Q: A tryptophan on an exposed strand marks this site on an allophanate hydrolase-related protein from Pseudomonadota, and the design is a 64-residue minibinder.

The target: MVGAHLSDMPLNGQLTERGAVLPGSTLTSAACHLYALPGTVPPKPGLLRTGEGTPIAVELWEMPVAHYGSFVALIPPPLGIGTLELVNGRHVQGFLCEAWATQGAADITSLGGWRAFMRLRNQQNANT

The starting binder: GEEEEEEFDREMDANAPRLYREYAREYGAPEARRQYREYRRQRRRRGIPRVRFALPEPLFPPRQ

In silico complex, binder last:
Amino acid sequence: MVGAHLSDMPLNGQLTERGAVLPGSTLTSAACHLYALPGTVPPKPGLLRTGEGTPIAVELWEMPVAHYGSFVALIPPPLGIGTLELVNGRHVQGFLCEAWATQGAADITSLGGWRAFMRLRNQQNANT
Amino acid sequence: GEEEEEEFDREMDANAPRLYREYAREYGAPEARRQYREYRRQRRRRGIPRVRFALPEPLFPPRQ
């Protein structure tokens, strides 16, 4: 469910029907790692705040508080709400993965973002 | 505080045109213009409490 809503499905529908808008795209501080979580095709992004790492590309969204709970309720484990620090020093809520879920997951932190990973993955699928 | 939130809002509004030009290149200009108009409309609505949150990219669905 969550991977389909966050990585490879029209997540826009789940967000925009709740009045969400996309005010920005930015980077986390250099305190995060990014993983490709196994268990689905395609895999799901797992962003983890580790205290070291590289800046990771994120989308910033805004949603009316009244609709946020129903959106959050769609997010299954190992994903949940935590706090992210952005490159400008500000803190926002973020959809993070639990640390246990990164065991055995490909560490894609050096790619700097989920979009870069998916482009690479799509190239590999086209070649097979 | 309130002043820090206002500064964050101004920073986002100043960057928004650049961001939506980037999205137009990736997802098509009609969709980017639609989302930008919605962004502007929602930002003008006062008194509606909103939550700001981060997702791993990208915006879905791309045409590709």

How do they meet?

A: The binder's strand pairs with the one carrying that tryptophan, the target's W61, with two binder helices and a trailing loop alongside. Every structure and outcome here is a model's prediction, untested by experiment.

Q: Take Y39H/F53D. In the binder's second helix, Y39 rests on the target's V21 and P23; on its strand, F53 nestles among the target's W61, Y68, F71 and F95. Is predicted binding worse than at the start?

A: Yes, worse, and the model cannot place the binder reliably. Burying a charge among aromatic rings is probably costly, though Y39H may contribute. The start remains the working design.

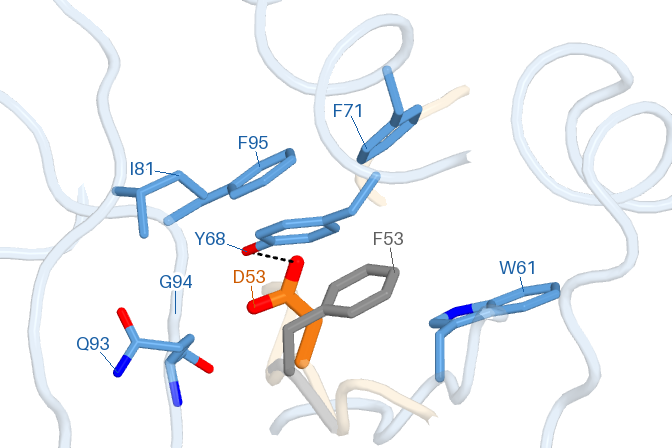
F53D by target W61, Y68, F71 and F95, with the old side chain gray, the new one orange and target residues blue. Each close-up shows one of several predicted models, with close polar atoms joined by dashes; the discussion ignores those that don't recur across predictions.

Q: In the first helix, F8 touches the target's R90; in the trailing loop, E57 forms a salt bridge with its R115. Does F8W/E57Q tighten or loosen the modelled complex?

A: It tightens it, and both edits carry forward. W8 spreads across the target's L60, L86, R90 and V92, while Q57 trades the bridge for contact with its P45 and W114. Either could help by covering nonpolar surface.

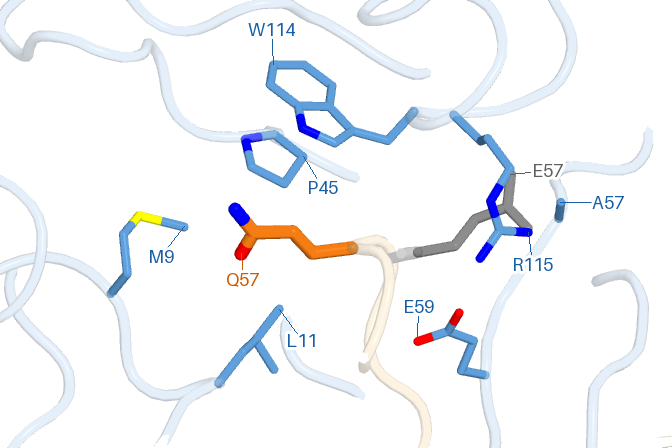
E57Q near target P45, W114 and R115.

Q: Is R50K/L59K predicted to bind better? Strand residue R50 pairs with the target's E62, and loop residue L59 contacts its E59 and W61.

A: No, comparably, so neither edit stays. K50 keeps only the target's M63, and K59 just grazes its P42. The lost contacts seem dispensable, perhaps offset by a bridge between binder E26 and target R119.

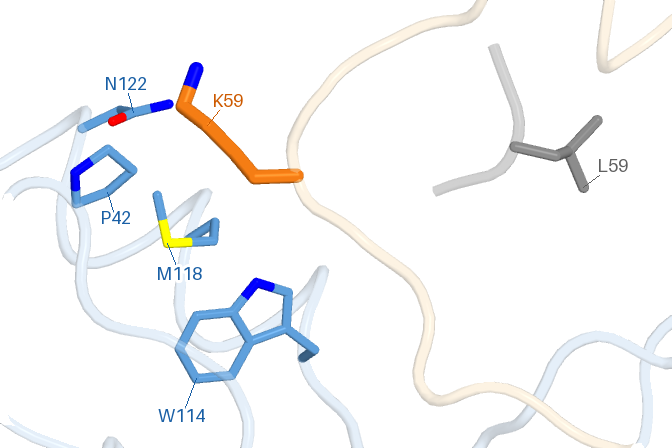
L59K near target P42 and W114, with the old binder laid onto the new pose.

Q: Helical L19 lies against the target's L22 and G24, while R44, in the second helix, has no lasting partner. Is L19F/R44A beneficial, detrimental or neutral?

A: Beneficial, by prediction, and both join the working design. F19 also reaches the target's P23, and A44 stays clear. A flat ring plausibly suits the shallow surface at that glycine, but the edits are not separated.

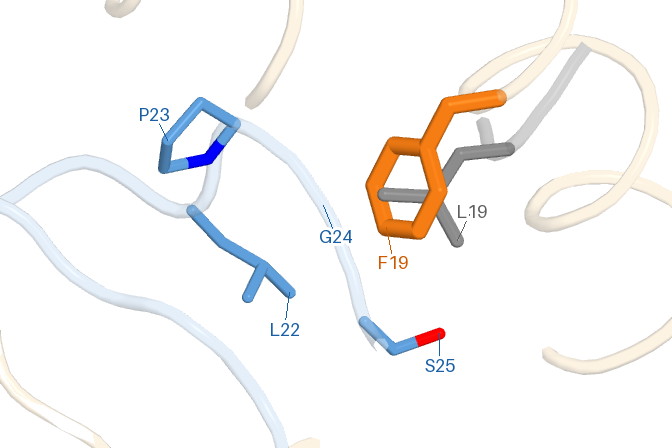
L19F beside target L22, P23 and G24.

Q: Helical R43 bridges to the target's E62. Strand residue V51 hydrogen-bonds through its backbone to the target's M63 and touches its Y68. Does R43K/V51R make a stronger partner?

A: No, a computed equivalent, and it is set aside. K43 keeps the bridge, and R51 keeps the backbone bond and target Y68, which probably explains the tolerance.

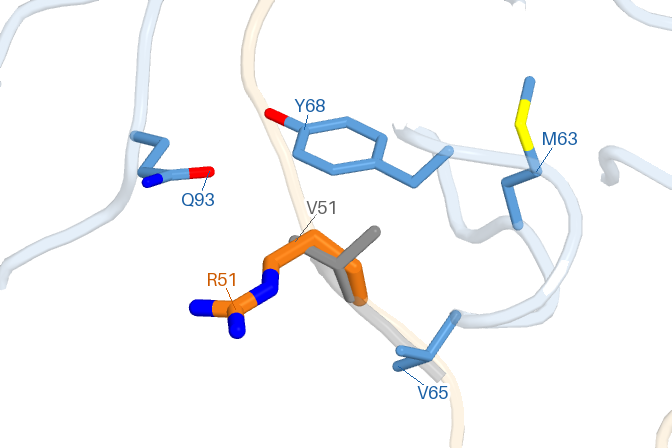
V51R near target M63 and Y68.

Q: Good or bad for binding: Q35V/R50I? Q35, in the second helix, brushes the target's T16; R50 bridges to its E62 and touches its M63 and P64.

A: Bad, the model predicts. V35 drifts free, and I50 meets target E62 and M63 without a charge. Lysine lost that bridge harmlessly, so any cost at 50 may concern overall charge or shape; Q35V could also be responsible.

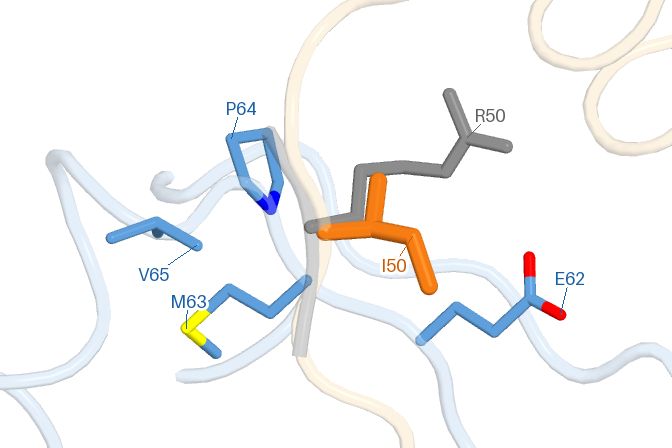
R50I beside target E62, M63 and P64.

Q: Is E7Q/Y23W/Y39H expected to bind worse than the working design? All are helical: E7 skims the target's R90, Y23 leans on its L22, and Y39 covers its V21 and P23.

A: Yes, worse. Q7 lets go, W23 only grazes target L22 and E59, and H39 keeps the tyrosine's partners. Binder E11 also loses its bridge to target R90. The helices may sit less snugly, but no single edit can be blamed.

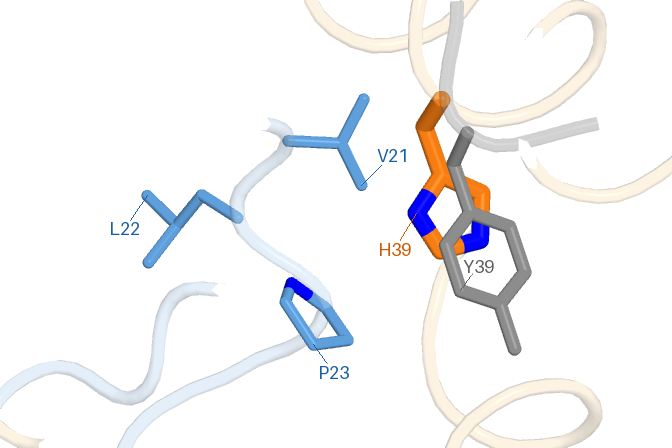
Y39H against target V21 and P23.

Q: W8 covers the target's L86, R90 and V92, and F53 fills its aromatic pocket. What does W8F/F53L do to the modelled complex?

A: It loosens it. F8 touches target L60 and R90. L53 keeps its backbone bond and still reaches target F71, but leaves the side chains of L15, W61, Y68 and F95. Leucine likely underfills the pocket, though both residues shrink.

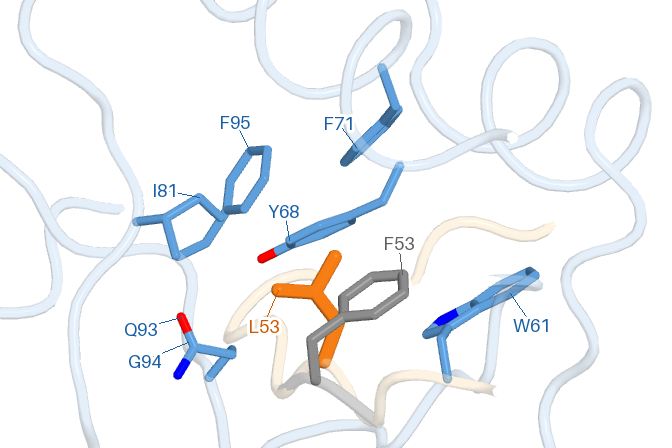
F53L among target W61, Y68, F71 and F95.

Q: Helical E38 brushes the target's V21, and strand residue R52 forms a salt bridge with its E62. Is E38Q/R52E the better predicted binder?

A: No, far worse. Q38 has no stable partner. E52 turns to target R90, which loses its bridge to binder E11, while binder W8 slips off target L86 and V92. An acid near the target's E62 may upset this whole corner.

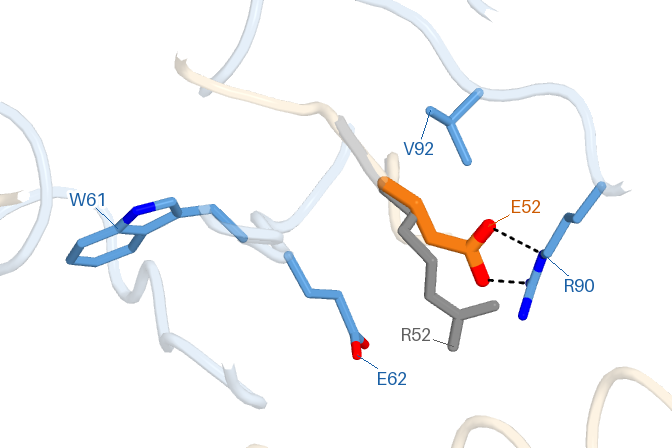
R52E near target E62 and R90.

Q: Which label fits R52V/P56V? R52 pairs with the target's E62, and P56, just past the strand, sits against its P45 and L47.

A: Strongly detrimental, in the prediction. V52 touches target E62 and V92, and V56 adds target L34 to the proline's contacts. Extra contact evidently isn't enough; the lost charge or proline's lost rigidity could matter more.

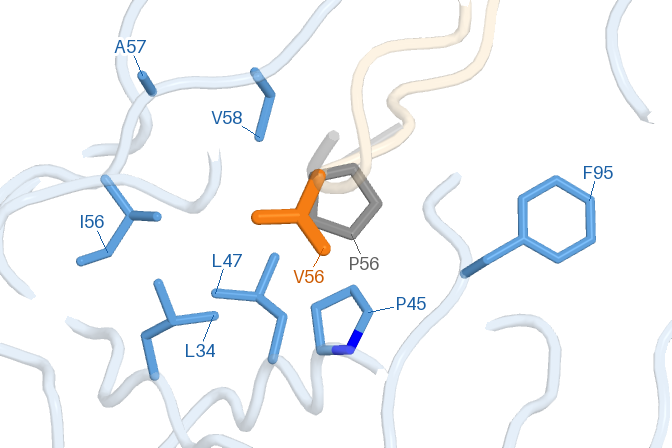
P56V near target L34, P45 and L47.

Q: Does E26R/P56V/P62I give the target a stronger partner? Helical E26 bridges to the target's R115 and R119, P56 meets its P45 and L47, and P62, near the binder's end, is unengaged.

A: No, a weaker one is predicted. R26 disengages, plausibly repelled by those arginines, and I62 touches target R115. V56 keeps its neighbors, but binder A54 loses its backbone bond to target F95, so the strand's end may suffer too.

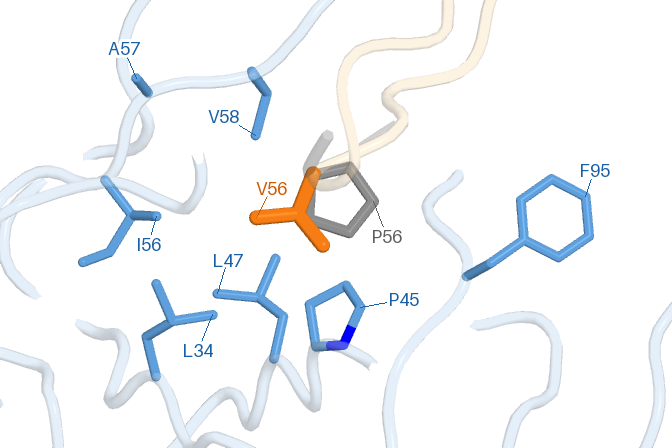
P56V beside target P45, L47 and F95.

Q: Helical M12 touches the target's P23 and L60, Q35 grazes its T16, and R52 bridges to its E62. Is M12N/Q35Y/R52K good or bad?

A: Good for predicted binding, and all are kept. Y35 lies against target T16 and W61. N12 retains target P23, while binder W8 picks up target L60. K52 touches target E62 without a salt bridge. The added ring is a plausible cause, but is never tried alone.

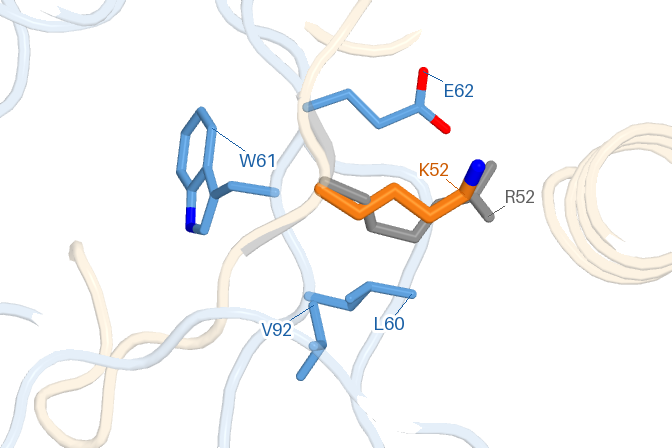
R52K beside target E62 and V92.

Q: E4, early in the first helix, skims the target's R90, and W8 covers its L60, L86, R90 and V92. Is E4W/W8E worse in the model?

A: Yes, much worse. W4 hardly reaches the target. E8 bridges to target R90 but abandons the leucines and valine, suggesting that a charge pair cannot replace nonpolar cover.

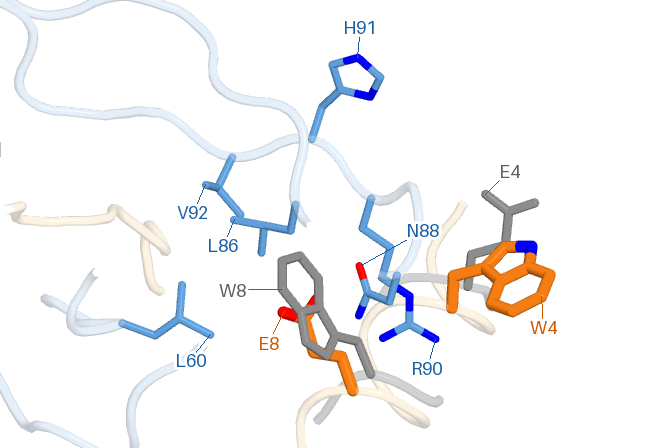
W8E and E4W near target L60, L86, R90 and V92.

Q: W8 covers that same patch. Strand residue A54 touches the target's V58 and bonds to the backbone of its Q93 and F95, while P62 touches its R119. Does W8F/A54R/P62R tighten the predicted complex?

A: It loosens it greatly, and no dependable arrangement emerges. Arginine may be too bulky at 54 or repelled by target R119 at 62, but without a structure the cause stays uncertain.

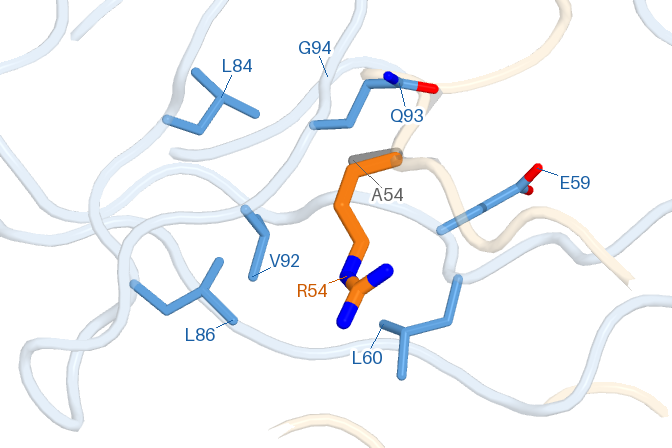
A54R near target L60, Q93 and G94.

Q: Is W8F/Q57L predicted to bind better? W8 sits on its nonpolar patch, and Q57 touches the target's P45 and W114.

A: No, about the same, so the working design stands. F8 holds target L60, R90 and V92, while L57 adds target A4 to the glutamine's contacts. Either ring seems to serve at 8, unless L57 masks a loss. That casts more suspicion on the edits previously paired with W8F.

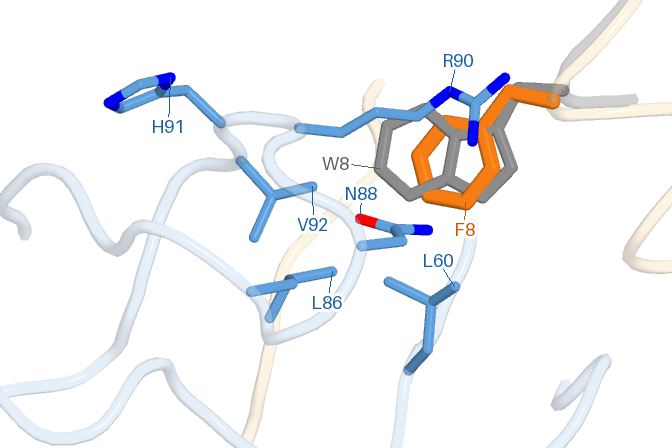
W8F against target L60, R90 and V92.

Q: Loop residue I48 touches the target's P64, strand residue L55 lies on its W61 and F95, and loop residue F60 brushes its N12. How would you label I48S/L55E/F60L?

A: Heavily detrimental, as computed. S48 and L60 of the binder come away. E55 keeps its backbone bond and target F95 but loses target W61. An acid probably suits that aromatic surface poorly, especially near target E59, though the other losses may add to it.

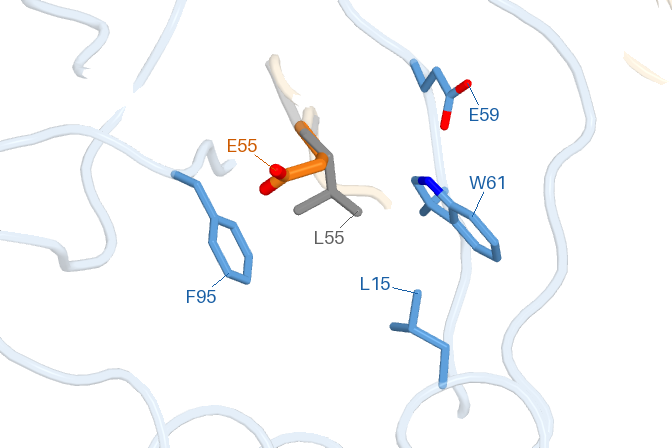
L55E near target E59, W61 and F95.

Q: Helical Y20 hydrogen-bonds to the backbone of the target's L22, and F53 occupies the aromatic pocket. Is Y20F/F53D a stronger partner?

A: No, a far weaker one by prediction, with no trustworthy placement. F20 lacks the bonding hydroxyl, but both variants carrying D53 leave the model unsure, which points toward the buried charge.

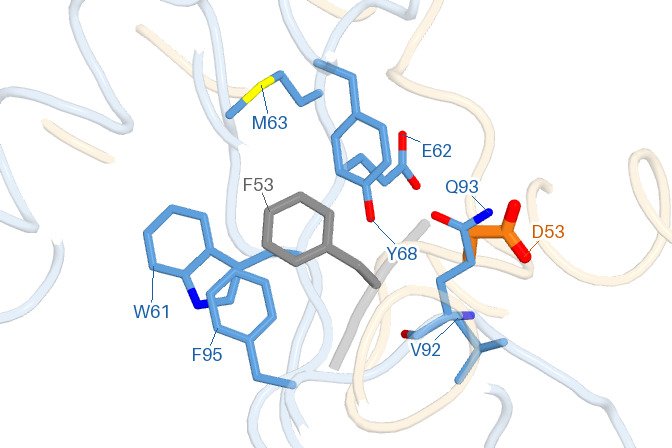
F53D among target W61, Y68 and F95, with the variant laid onto the earlier design's pose.

Q: Which design comes out best overall?

A: The one carrying F8W/M12N/L19F/Q35Y/R44A/R52K/E57Q. It is predicted to bind far better than the start, with a confidently modelled interface.

Its sequence: GEEEEEEWDRENDANAPRFYREYAREYGAPEARRYYREYRRQRARRGIPRVKFALPQPLFPPRQ

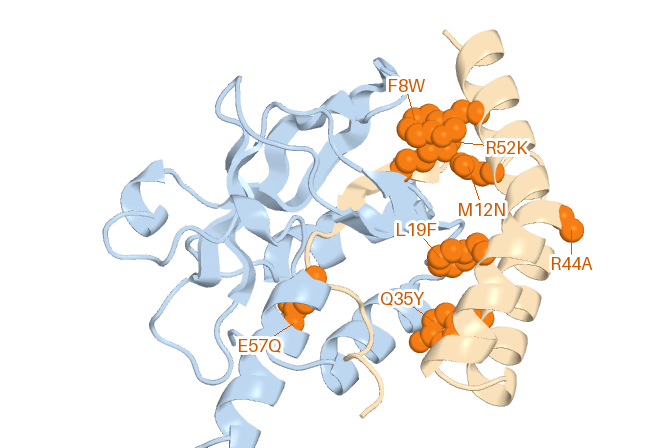
The whole final complex, with the target pale blue, the binder pale orange and side chains that differ from the start as orange spheres.

Q: What does this target want from a binder?

A: The predictions favor a strand paired with the target's backbone, with binder F53 filling the aromatic pocket, a small A54, a nonpolar L55 and P56 just beyond. Around it they favor aromatic side chains: binder position 8 over target L60 and V92, 19 over G24, and 35 against W61. Charges fit best when complementary, with arginine or lysine at binder 50 and 52 near target E62, and glutamate at 26 facing target R115 and R119. Binder 51, 57 and 59 appear more forgiving.

The models disfavor acids at binder 8, 52, 53 and 55, a smaller residue at 53, valine at 56, and arginine at 26 or 54. Since the edits always come in groups, each preference is an inference.